# Nanobody variants against a dienelactone hydrolase domain-containing protein

The target was a bacterial dienelactone hydrolase domain-containing protein.

Target sequence: MSAVDYTVDGQTYEGYFLAPEGKTNLPVVAIAHAWGGLGDNEIQKAGRVVNELGYAAFAMDVYGKGKRGTTVEENQALMNPLVGNRAELQKRLAGGLAAAKAQPGVDASKAAAIGFCFGGLCVLDMARAGMDLLGVASFHGLFNPADNIPSPKISTKVLIEHGWLDPMAPPADVLAIAKEMSDAGADWQMHAHGQSYHAFTTLGANNMDMGTVYNADADRRSFASLKLFLEELF

Starting nanobody, numbered sequentially rather than by an antibody scheme: QVQLVESGGGLVRPGGSLRLSCAASGSITRGYIVGWYRQAPGKQRELVARIIGRENTIYADSVKGRFTISRDNAKNAVYLQMNSLKPEDTAVYYCNAEHLLRPGEEYWGQGTQVTVSS

All structures and effects on binding described here were predicted by a model, not measured in a laboratory.

Trial 1. The starting nanobody, the first reference, received G31F, L100I and L101K. Its Gly31 grazed target Met168 and Met210, Leu100 lay against Trp35, Val72 and Met210, and Leu101 occupied a pocket of Trp35, Met79, Leu142, Met168 and His198. The variant ranked worse and could not be placed reliably on the target. Burying lysine's charge may have been costly, but no change was isolated.

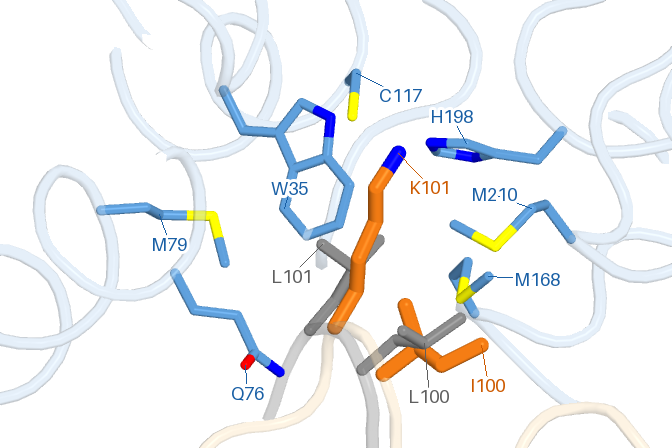
L101K and L100I near target Trp35, Met168 and Met210, with old side chains gray, new ones orange and target residues blue. These views use one predicted model apiece and draw its polar contacts as dashes; some don't hold up in repeat predictions, and the text doesn't count them.

Trial 2. G31E and L101Y were combined with R30K in CDR1, where Arg30 lay along target Pro167 and Met208 to Met210, hydrogen bonding to the Met208 backbone. This design ranked far lower. Its binding geometry was too uncertain to show why.

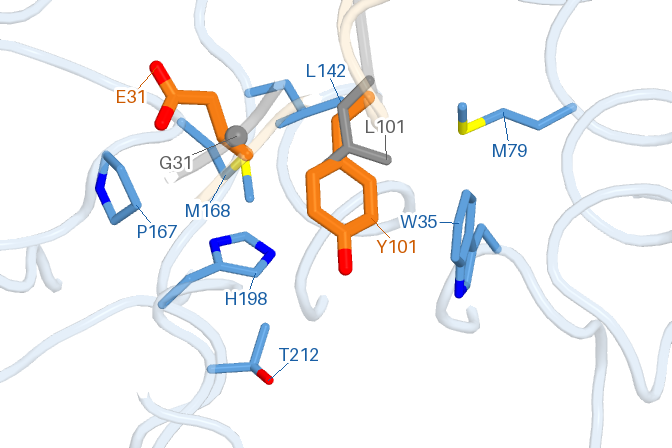
L101Y and G31E with target Trp35, Pro167 and Met168.

Trial 3. R30Y and L101W were joined by P103M in CDR3, whose proline rested on target Asn80 and Val83. The set was predicted to be very harmful. Again no dependable arrangement emerged, although tryptophan may have been too bulky for the pocket.

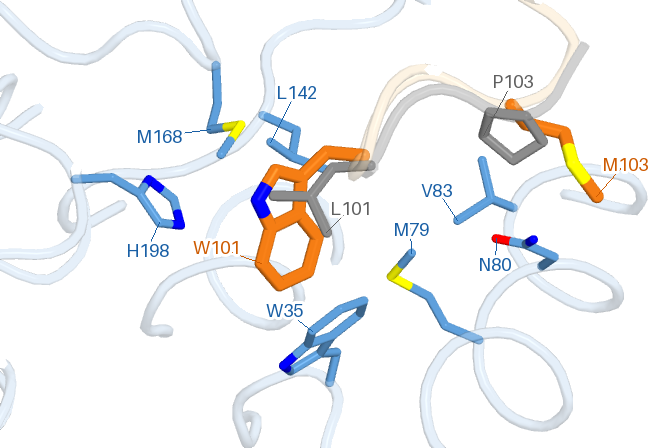
L101W and P103M with target Trp35, Asn80 and Val83.

Trial 4. G31P and L101M came with R54S in CDR2, where Arg54 leaned on target Asp209. The design ranked better and became the reference. Pro31 settled against target Pro167 and Met168, Ser54 hydrogen bonded to Asp209, and Met101 reached Cys117, although binder Arg50 lost its salt bridge to target Glu73. A closer nonpolar fit plausibly contributed, but the credit could not be divided.

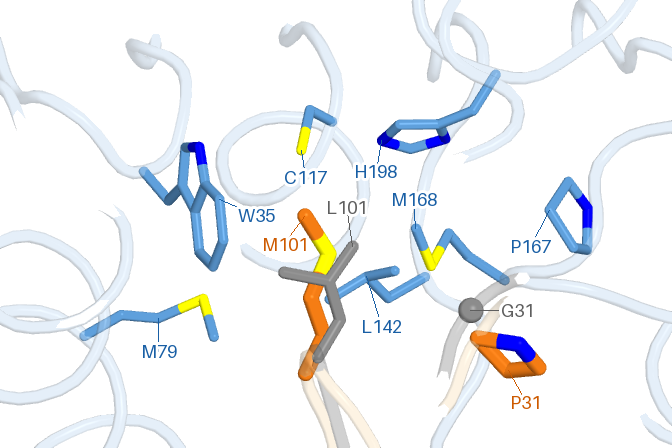
L101M and G31P with target Cys117, Pro167 and Met168.

Trial 5. I58K replaced a CDR2 isoleucine that lay against target Glu73. The change was predicted to be helpful and was carried forward. Lys58 only brushed Glu73, but the salt bridge from binder Arg50 returned. A positive neighbor probably suited this acidic spot better than a hydrocarbon did.

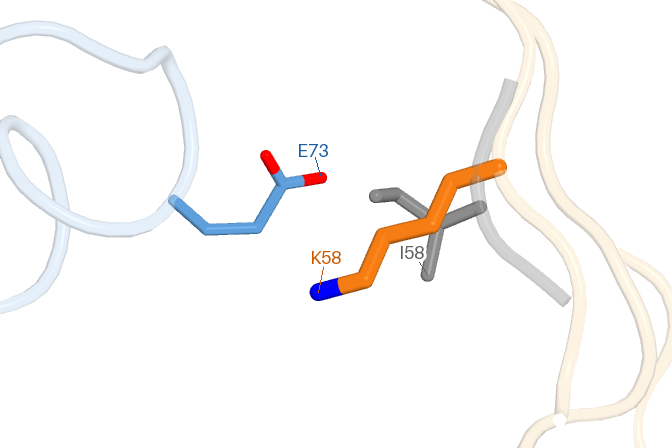
I58K beside target Glu73.

Trial 6. R102Q altered a CDR3 arginine that touched target Asn144 and formed a salt bridge with Asp173. It was predicted to be harmless, with no gain, and the reference stayed. Gln102 hydrogen bonded to Asn144, perhaps offsetting the lost ion pair.

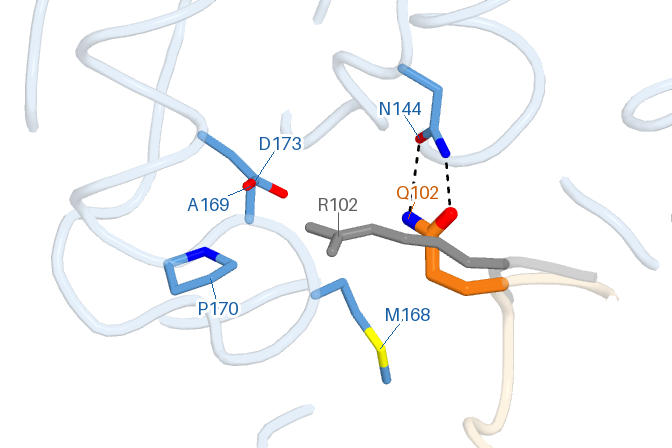
R102Q with target Asn144 and Asp173.

Trial 7. S54L replaced the serine that bonded to target Asp209 through both side chain and backbone. The variant ranked about level and was not adopted. Leu54 kept the backbone bond and rested against Asp209, suggesting that the hydroxyl was dispensable.

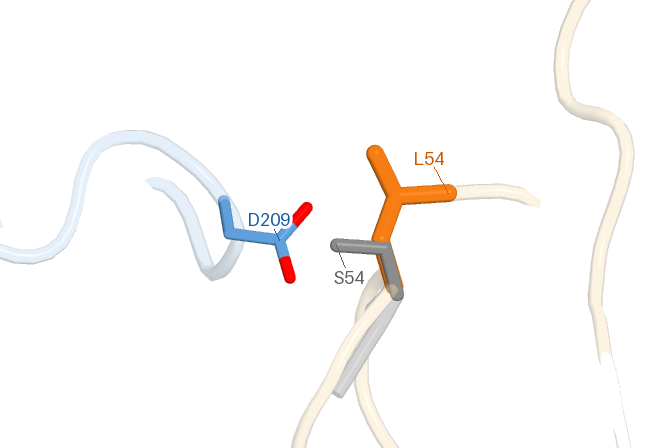
S54L beside target Asp209.

Trial 8. P31Y exchanged the proline lying on target Pro167 and Met168 for an aromatic residue. Predicted binding was essentially unchanged, and proline stayed. Tyr31 spanned target Pro167 and Asp209 to Gly211, while binder Arg30 traded several contacts, including its Met208 hydrogen bond, for a salt bridge with Asp209. Gains and losses apparently canceled.

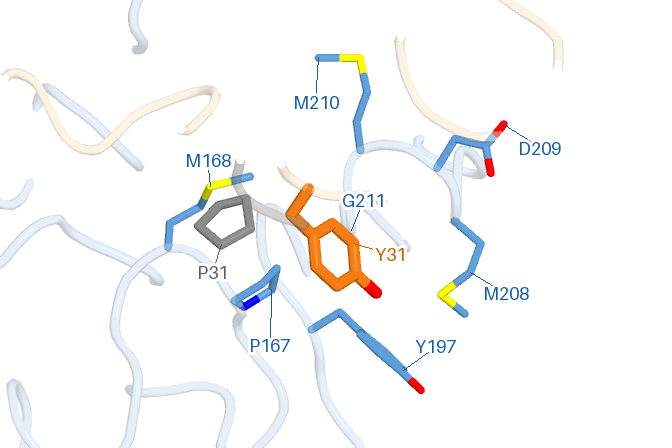
P31Y with target Pro167, Asp209 and Met210.

Trial 9. S54P, N56D and R102K were made together. Ser54 had bonded to target Asp209, Asn56 had grazed Val72, and Arg102 had paired with Asp173. The design was predicted to bind better and became the reference. Lys102 preserved the arginine's contacts, Pro54 only skimmed Asp209, and Asp56 had no lasting partner. These contacts did not explain the gain, though proline may have stiffened CDR2.

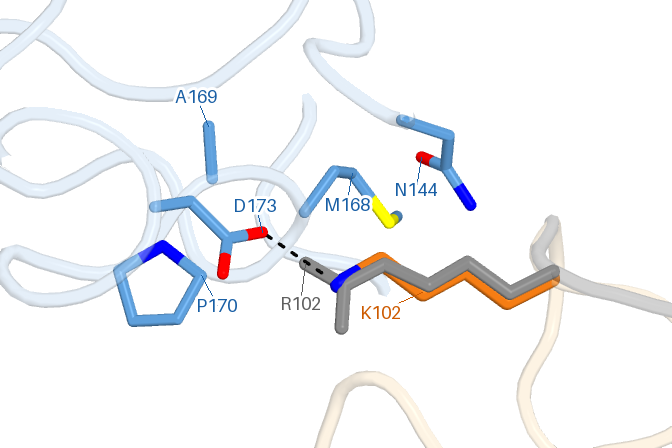
R102K with target Asn144 and Asp173.

Trial 10. K58Y replaced the lysine at the edge of target Glu73. The variant ranked lower and was set aside. Tyr58 found no persistent contact, and the loss of positive charge near the glutamate was a likely cause.

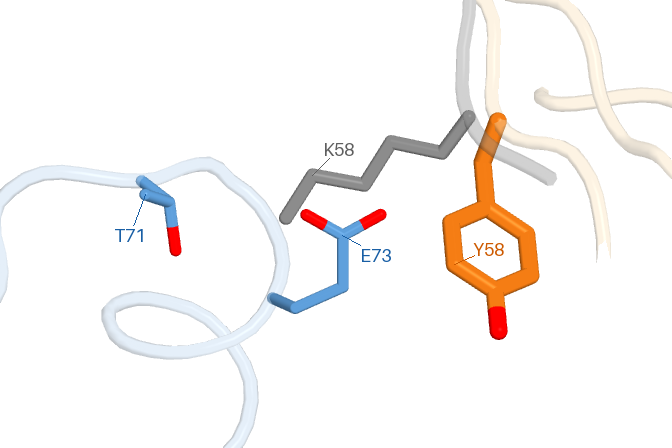
K58Y with target Thr71 and Glu73.

Trial 11. I33Y enlarged a CDR1 residue that lightly touched target Val72 and Gln76. It was predicted to destabilize the complex and was dropped. Tyr33 met Val72 and hydrogen bonded to Glu73, but binder Leu100 lost target Met168. The added contacts may have come at the expense of CDR3 seating.

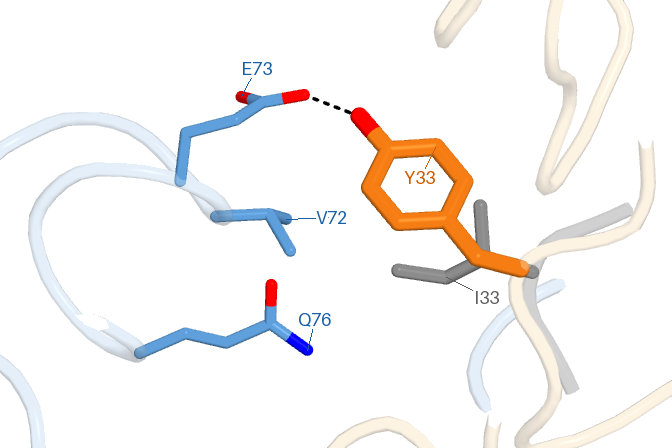
I33Y with target Val72, Glu73 and Gln76.

Trial 12. I52Y, G53N and K58Q all fell in CDR2. Ile52 had bridged target Val72 and Met210, while Gly53 and Lys58 had skimmed Asp209 and Glu73, respectively. The design ranked worse and was not kept. Gln58 hydrogen bonded to Glu73 and Asn53 grazed Asn207 and Met210, but Tyr52 lost Val72. Binder Arg50 also lost its salt bridge and Leu100 its contact with target Met210, which together probably outweighed the new bond.

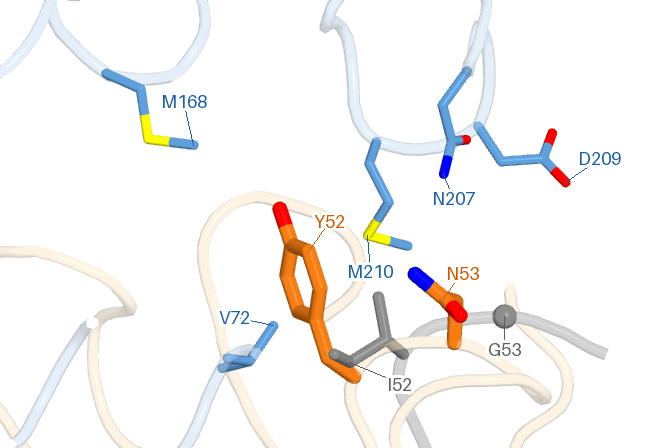
I52Y and G53N with target Val72, Asn207 and Met210.

Trial 13. M101Y changed only the residue in the target pocket around Trp35 and Cys117. The variant was predicted to bind worse, so methionine stayed. Tyr101 touched the same walls but missed Cys117, suggesting that a rigid ring fitted less well than a flexible chain.

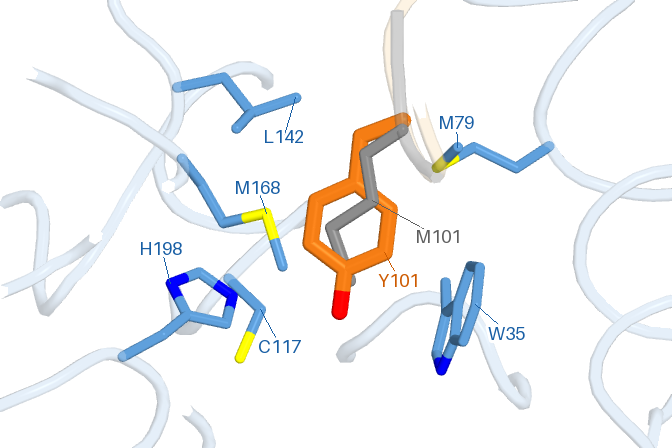
M101Y with target Trp35, Met79, Cys117 and His198.

Trial 14. R30F replaced the arginine that ran along the target's Met208 loop and bonded to its backbone. The change was predicted to be harmful and was discarded. Phe30 lay on target Pro167, Met168 and Met210 but could not supply that bond. Binder Glu55 also approached the like-charged target Asp209, and Leu100 lost Met210, so several effects may have contributed.

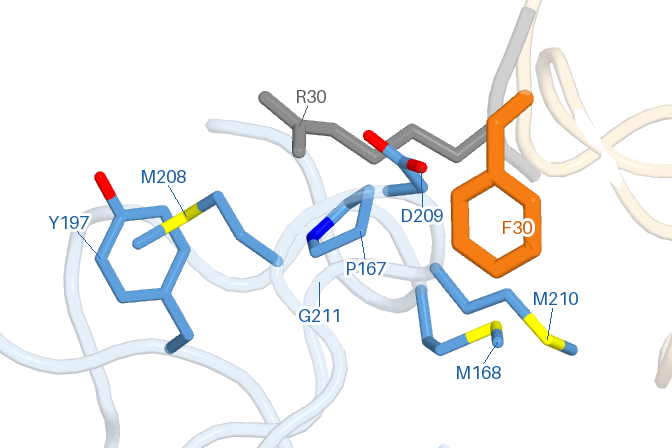
R30F with target Pro167, Met208 and Met210.

Trial 15. G53F added a large side chain where glycine had just reached target Asp209. The variant ranked far lower, and the reference stood. Phe53 pressed on Asp209 and Met210, while binder Arg30 lost Asp209, Leu100 lost Met210, and Glu98 lost its hydrogen bond to target Gln76. The ring probably wedged the surfaces apart.

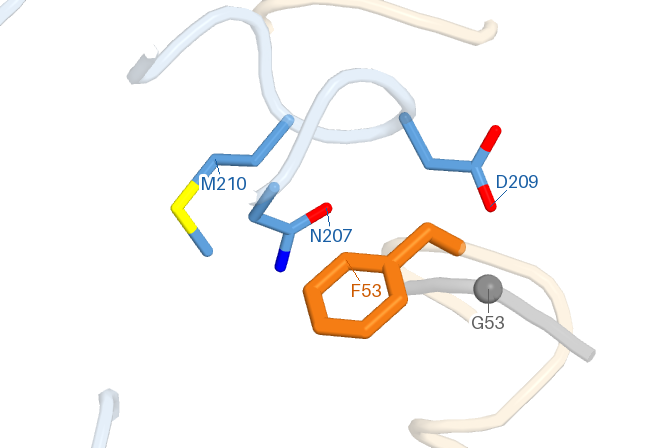
G53F with target Asn207, Asp209 and Met210.

Trial 16. G53S, L100F and K102Y were combined. Gly53 had bordered target Asp209, Leu100 had touched Trp35, Met168 and Met210 with its backbone bonded to Gln76, and Lys102 had paired with Asp173. The design ranked far worse and was not retained. Ser53 still only grazed Asp209, Phe100 kept the nonpolar partners but lost the backbone bond, and Tyr102 exchanged the salt bridge for hydrogen bonds to target Asn144 and the Met168 backbone. The rings may have shifted CDR3, though no single change could be blamed.

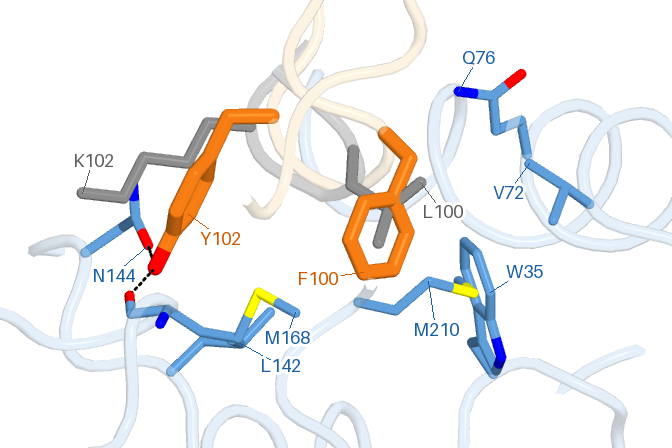
L100F and K102Y with target Trp35, Gln76, Asn144 and Met168.

The best design came from trial 9. Carrying G31P, R54P, N56D, I58K, L101M and R102K, it ranked far higher than the start and had a confidently predicted interface.

Final sequence: QVQLVESGGGLVRPGGSLRLSCAASGSITRPYIVGWYRQAPGKQRELVARIIGPEDTKYADSVKGRFTISRDNAKNAVYLQMNSLKPEDTAVYYCNAEHLMKPGEEYWGQGTQVTVSS

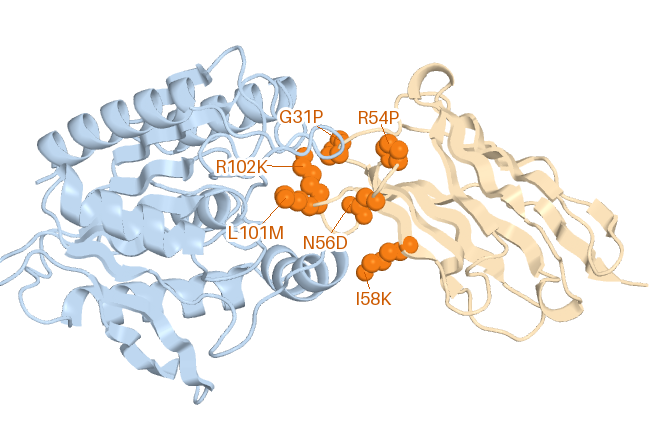
The final complex, with the target pale blue, the binder pale orange and side chains differing from the start as orange spheres.

The predictions favored a nonpolar, nonaromatic CDR3 core: binder Leu100 against target Trp35, Met168 and Met210, a flexible Met101 reaching Cys117, and Pro103 on Asn80 and Val83. Binder Pro31 and Ile52 extended this packing. Around it, the preferred design bonded Arg30 to the target's Met208 backbone, Glu98 and the Leu100 backbone to Gln76, and Arg50 to Glu73, with a positive residue nearby at position 58. Lys102 paired with target Asp173, although positions 31, 54 and 102 tolerated some variety. The predictions disfavored aromatic replacements at binder positions 30, 33, 58 and 101, and especially at Gly53, and did not reward new contacts that loosened the packing of Leu100.